Side-chain substitutions in a minibinder for a Bacteroidota hydrolase domain protein

Our target is a 3-keto-disaccharide hydrolase domain-containing protein from Bacteroidota. Here is its sequence, which may cover just one domain: MKNRPFVKYIALNFFLFSCFTVHAQTVIEPDLAKLFKSGSIKTYNRTATLTESGERKNVIHLDEKPDSGVAWLDGVAFSEGTIEFDLKGRNVMQKSFVGFAFHGHDDKTYDAVYFRPFNFKSTDTERKNHSVQYISLPANDWPKLRKEYPNQYEKPVNPVPEPDEWFHVKIVIEEKEVKVFVEHSDKPSLVVQQLSNQGNGKVGFWVGDQASGDFADLKIRKK

The site combines short helices with neighboring loops and strands, and is rich in charged side chains. Facing it is a 64-residue minibinder, which starts as: MLSKEILEEMNSMVLDLHREVGASTGSYAFFLKEFIKKANEILKENGEEPISDEEAEKIFERYS

Predicted complex (target, then binder):
């Protein structure tokens, strides 16, 4: 007679807290109107204008010219983090190449992500696959990447934006990985490893050959 | 209707044109004119009749 019950121990493994370390990111919302008016938008091969588009104020417009062009944001350097903005192209075949350049060293040396809105809704799978693209200039432009690495540096976009309307873009850059999201999606449309050795540099709005583009509401979260 | 093999050869040639010249160096009109010339050479080599400039431009746009 007499059980001594084994007392169930609460294992006093403290969770020590791993107290959550909250990493404070530096959030920058560049005032595009202020940058434009102060001459801090430095263009290559384009004329930038400050304009309106419907109810949007403070739109940066890049005009249509031969060859690519960039509107560099003077005093805005970037390494890793998140870049967000709104973008509007055109549904005009071969006249809408619109995106964002980053890790820029000069007017001809940078990485970029860009879109071809005229392909967004194509029923031709070949053209639809050329909807969002990564390049790393000068060594890795779209013809080389498409030929040597088919379907690795370009993808269709999901969800599919309207080609003539504003759409949201998010670019996440960490540890040389570039993820591109459209329309506030939780899933990236494009995931690539950077081909350049540059880990920091200038940022700017980008347009391709014979393309114009409209850009607004830039937000940068630096890691 | 062009065969898959001919279209793949034209695709490869579009990419080679842009690589050799530099995609940002030539104009659209320059690349299209060069493509039309070379596309008709590919067709001739494969025993096919030439295509119209309009048809050639559609193929060029598809692969550009």
């Amino acid at each position: 007679m007499k059980n001594r019950p084994f007392v169930k121990y609460i294992a006093l493994n403290f969770f020590l807290f791993s107290c959550f370390t909250v990493h404070a990111q530096t959030v920058i919302e560049p005032d595009l109107a202020k940058l434009f008016k102060s001459g801090s938008i430095k263009t290559y091969n384009r004329t930038a204008t400050l304009t309106e588009s419907g109810e949007r104020k403070n739109v940066i417009h890049l005009d249509e010219k031969p060859d690519s062009g960039v509107a560099w944001l003077d005093g805005v350097a970037f390494s890793e983090g998140t870049i967000e903005f709104d973008l509007k192209g055109r549904n005009v075949m071969q006249k809408s190449f619109v995106g964002f350049a980053f890790h820029g060293h000069d007017d001809k040396t940078y990485d970029a992500v860009y879109f071809r809105p005229f392909n967004f809704k194509s029923t031709d799978t070949e053209r639809k696959n050329h909807s969002v693209q990564y390049i790393s200039l000068p060594a890795n432009d779209w013809p080389k990447l498409r030929k040597e690495y088919p379907n690795q540096y370009e993808k269709p976009v999901n969800p599919v934006p309207e080609p003539d309307e504003w759409f949201h873009v998010k670019i996440v850059i960490e540890e040389k990985e570039v993820k591109v999201f459209v329309e506030h999606s939780d899933k990236p449309s494009l995931v690539v490893q950077q081909l350049s050795n540059q880990g920091n540099g200038k940022v700017g709005f980008w347009v391709g050959d014979q393309a114009s583009g409209d850009f607004a509401d830039l937000k940068i979260r630096k890691k | 209707m062009l065969s898959k093999e001919i279209l793949e050869e034209m695709n490869s040639m579009v990419l080679d044109l842009h690589r050799e010249v530099g995609a940002s160096t030539g104009s659209y009109a320059f690349f299209l004119k060069e493509f039309i010339k070379k596309a008709n050479e590919i067709l001739k080599e494969n025993g096919e009749e030439p295509i119209s400039d309009e048809e050639a431009e559609k193929i060029f746009e598809r692969y550009s």

Every structure and binding outcome here comes from computation, with no experimental measurement behind it. Each round makes one substitution in the best binder so far, the parent.

We begin with Arg62Gln. This arginine, in the binder's third helix, forms a salt bridge with target Asp124 and rests against Glu126. Were the binder to take on glutamine, the predicted result would be a loss of binding. The variant cannot be placed reliably, but a neutral side chain presumably forfeits the attraction to those acidic residues.

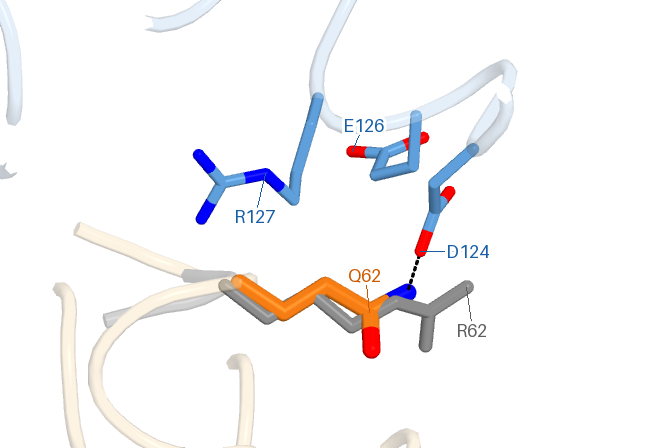
Arg62Gln beside target Asp124, Glu126 and Arg127, with the old side chain gray, the new one orange and target residues blue. Here and below, any dashes link polar atoms that lie close in one sampled model; the discussion ignores those that don't recur across predictions.

Next is Leu15Tyr, in the first helix, where leucine lies against target Trp142, Arg146 and Lys147. Relative to the parent, it is predicted to be very detrimental to binding. No dependable pose emerges; perhaps the ring is too bulky for leucine's space.

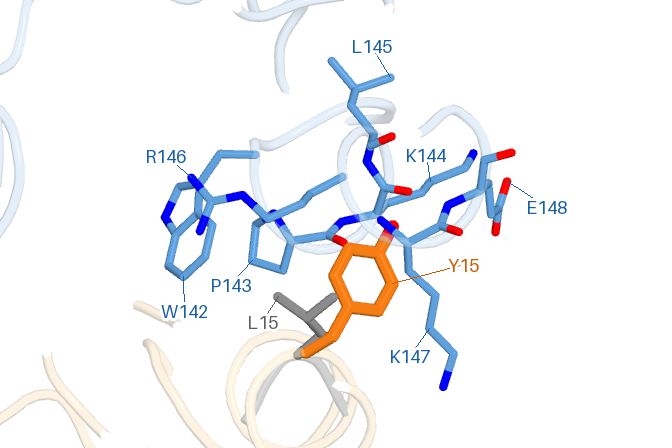
Leu15Tyr laid onto the parent's pose, with target residues Trp142 through Glu148.

Ser24Arg changes a loop serine that only grazes target Asp67. Under this substitution, the computed affinity moves upward, and we carry it forward. The arginine holds no consistent contact, and binder Ala23 loses touch with target Trp142 and Pro143, so the contacts don't explain the gain.

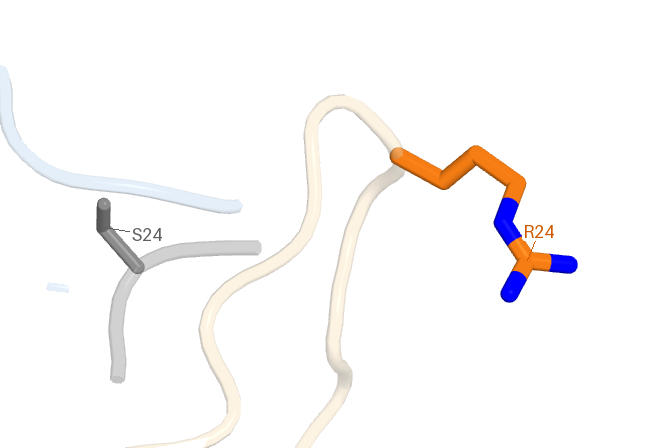
Ser24Arg, with the old binder laid onto the new pose.

Leu15Asp replaces the leucine, which now rests on target Arg146 and Lys147. Honestly, in the model this mutant looks like a big step backward. Its placement is uncertain. Although both neighbors are positive, they probably offer this position their hydrocarbon stems, which a short, charged group covers poorly.

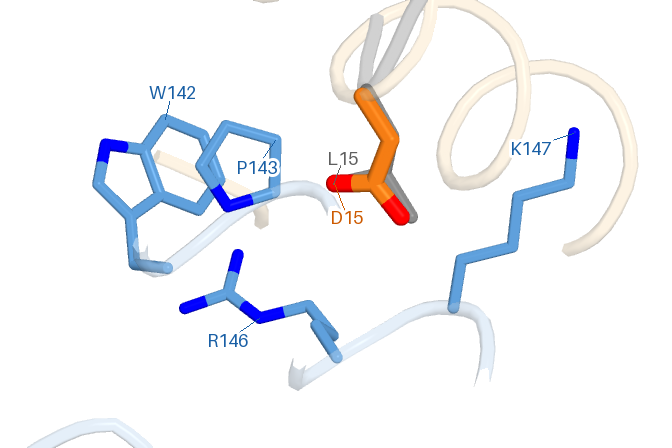
Leu15Asp with target Trp142, Pro143, Arg146 and Lys147.

Next door, Asp16Val replaces a salt-bridge partner of target Lys147. The valine form is predicted to perform far worse than the parent. It makes no lasting contact, suggesting that the charge pair matters.

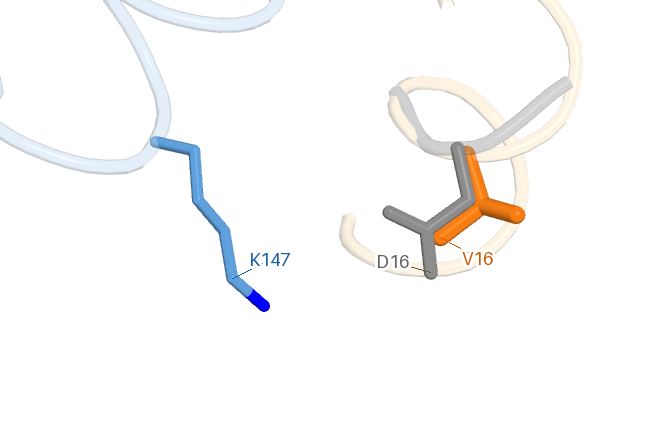
Asp16Val with target Lys147.

In the second helix, Tyr28Asn swaps out a ring that leans on target Gln94. From what the model says, it likely has little effect on binding, and we keep the parent. Asparagine just brushes target Gln94, Asp209 and Gln210, so the ring seems to contribute little.

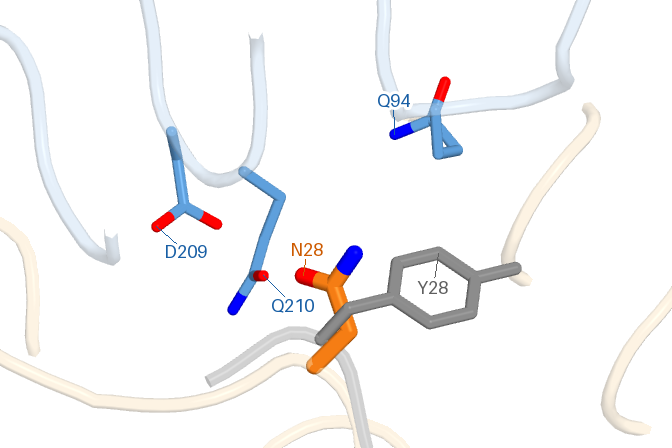
Tyr28Asn with target Gln94, Asp209 and Gln210.

Now consider Tyr63Glu. The tyrosine sits against target Glu126 and has a backbone hydrogen bond with Arg146. With glutamate there, the expected result would be a large loss of binding. There is no trustworthy pose, but we have plausibly traded a packing surface for repulsion from Glu126.

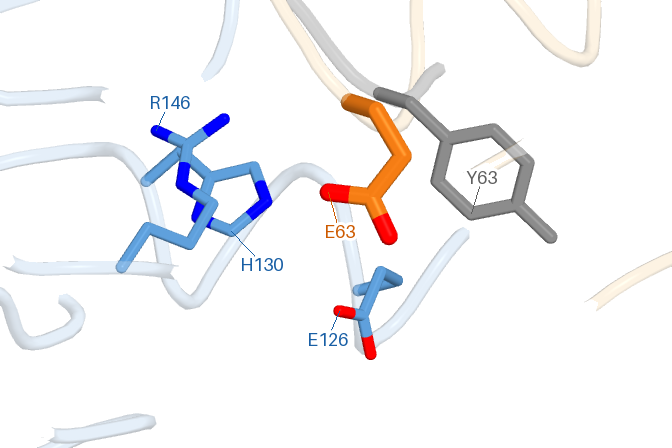
Tyr63Glu with target Glu126, His130 and Arg146.

His18Tyr alters a first-helix ring that contacts target Trp142 and Pro143. It is predicted to benefit binding, and joins Arg24 in the parent. Tyrosine keeps both partners, and its larger ring may cover them better. Elsewhere, binder Ala23 regains target Pro143, binder Arg24 forms a salt bridge with target Asp141, and binder Ser64 hydrogen-bonds to target Gln94.

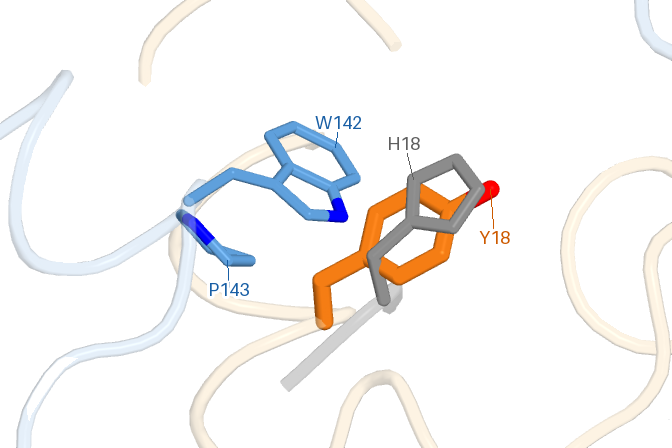
His18Tyr with target Trp142 and Pro143.

Arg24Tyr replaces the arginine now paired with target Asp141. Under this substitution, modelled affinity falls sharply. Tyrosine settles against target Asp67 instead, while binder Ser64 loses its backbone hydrogen bond with target Arg116. Binder Arg19 is no longer close to the like charge of target Lys147, but the missing salt bridge probably outweighs that relief.

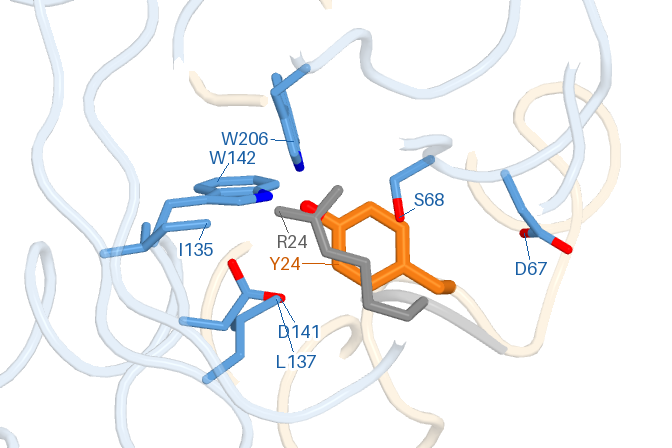
Arg24Tyr with target residues including Asp67, Asp141 and Trp142.

Tyr18Met puts a flexible chain where the ring meets target Trp142 and Pro143. In the prediction, this mutant looks like a step backward. Methionine keeps both partners, though perhaps it fits them less well than a flat ring. Other contacts shift both ways: binder Leu15 reaches target Trp142 and binder Glu61 gains a backbone hydrogen bond with target Gln94, while binder Tyr28 leaves Gln94 and binder Ser64 loses its bond with target Arg146.

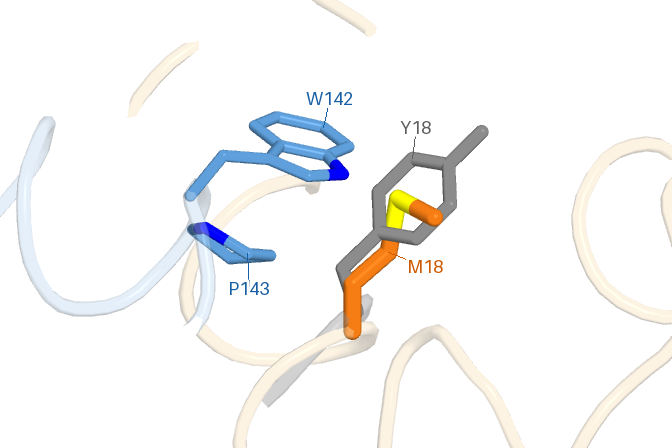
Tyr18Met with target Trp142 and Pro143.

Ala23Phe enlarges a loop residue that touches target Pro143. This form is computed to perform much worse than the parent. Phenylalanine finds no stable partner, and binder Arg24 loses its bridge to target Asp141, so the bulk may displace the loop.

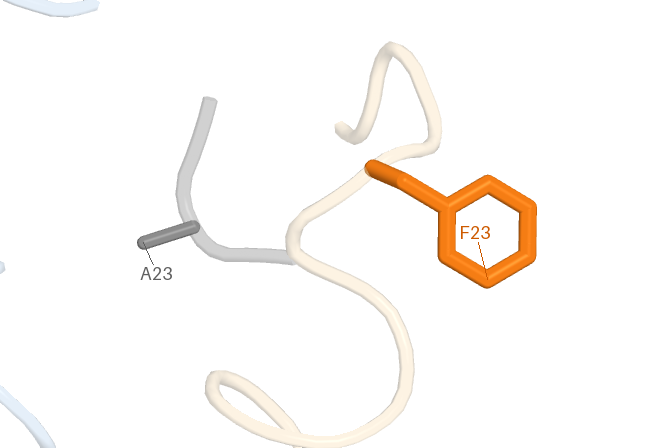
Ala23Phe, with the old binder laid onto the new pose.

Leu15Arg returns us to the leucine against target Arg146 and Lys147. According to the model, it likely diminishes binding greatly. No convincing arrangement is found, and a positive charge between positive neighbors is a plausible cause.

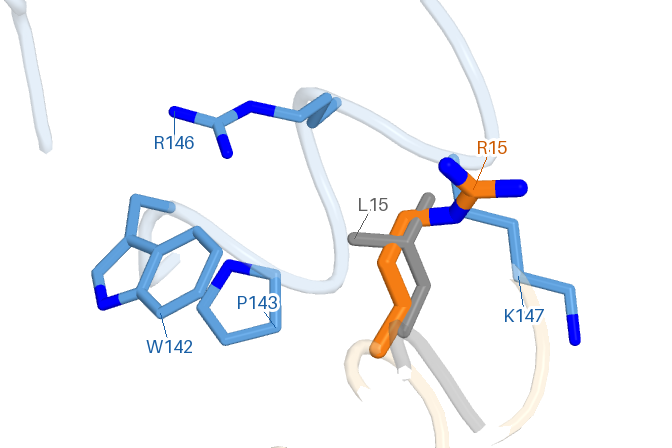
Leu15Arg with target Trp142, Pro143, Arg146 and Lys147.

Leu15Phe offers those same target residues a nonpolar ring. Were the binder to adopt it, the predicted result would be a severe loss of binding. The pose is again unresolved. Taken with tyrosine, aspartate and arginine, this suggests that leucine's shape matters as well as its hydrophobicity.

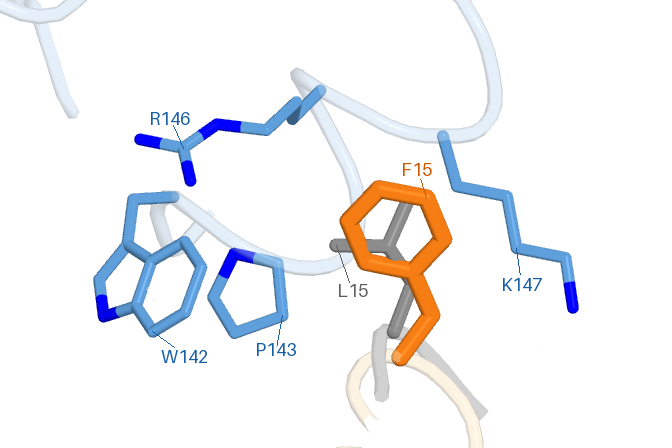
Leu15Phe with target Trp142, Pro143, Arg146 and Lys147.

Tyr18Gln exchanges the ring on target Trp142 and Pro143 for an amide. Relative to the parent, it is expected to be highly detrimental to binding. The model cannot place it with confidence; a flexible polar group probably suits this patch even less than methionine does.

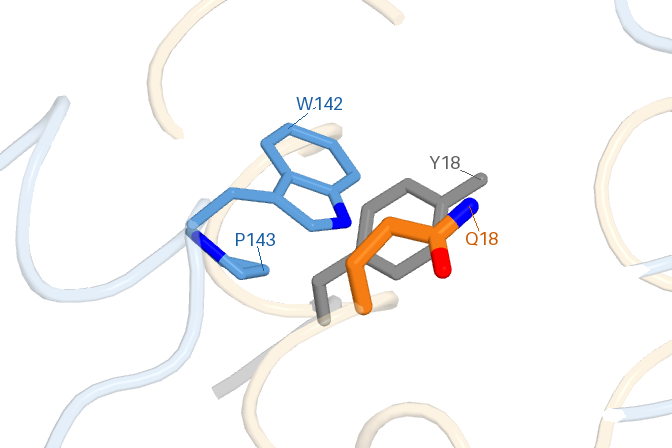
Tyr18Gln with target Trp142 and Pro143.

Ser64Thr adds a methyl group at the binder's C terminus, where serine hydrogen-bonds to target Gln94 and has backbone bonds with Arg116 and Arg146. Predicted affinity moves upward, making this the parent. Threonine keeps the first two bonds, loses the third and nestles against target Trp142, while binder Leu15 picks up target Trp142 and Pro143. The added nonpolar contact may account for the gain.

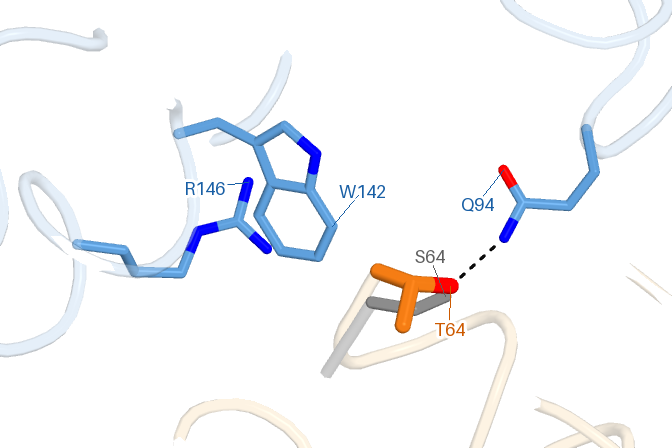
Ser64Thr with target Gln94, Trp142 and Arg146.

Arg24Met replaces the partner of target Asp141 with a long, neutral chain. Honestly, the modelled mutant looks like a major step backward. Methionine merely skims target Asp67 and Ser68, and binder Leu15 loses target Pro143. Length apparently cannot stand in for charge.

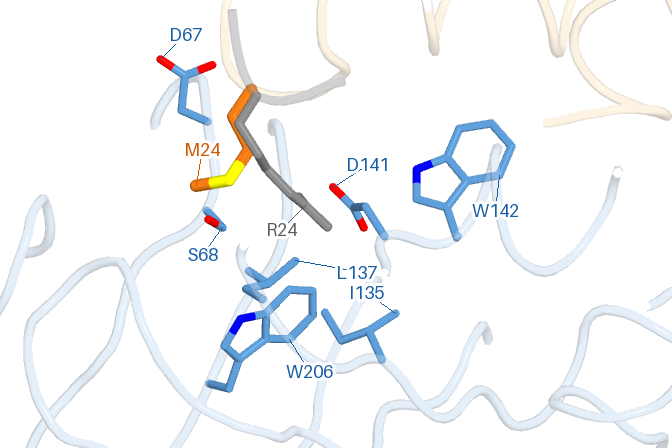
Arg24Met with target residues including Asp67, Ser68 and Asp141.

The best design of the series is therefore His18Tyr/Ser24Arg/Ser64Thr, with a confidently modelled interface and predicted binding far better than the start. Its sequence is: MLSKEILEEMNSMVLDLYREVGARTGSYAFFLKEFIKKANEILKENGEEPISDEEAEKIFERYT

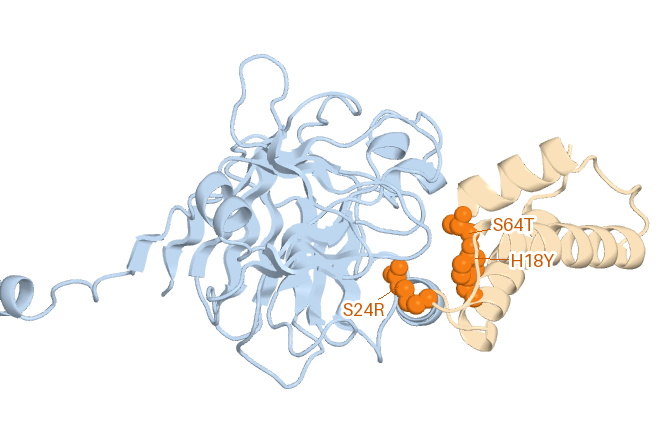
The whole final complex, with the target pale blue, the binder pale orange and the His18Tyr/Ser24Arg/Ser64Thr side chains as orange spheres.

So what does this target want? The predictions favor closely fitted packing around its Trp142, Pro143, Arg146 and Lys147. On the binder, that means leucine at 15, a ring at 18, preferably tyrosine, a small residue at 23 and threonine at 64. Around that patch they favor complementary charges, with binder Asp16, Arg24 and Arg62 meeting target Lys147, Asp141 and Asp124 respectively, plus binder Tyr63 against target Glu126.

Binder position 28 appears more forgiving, at least of asparagine. The predictions argue against rings or charges at 15, flexible chains at 18, bulk at 23, an acid at 63, and neutral replacements for any of those salt-bridging residues.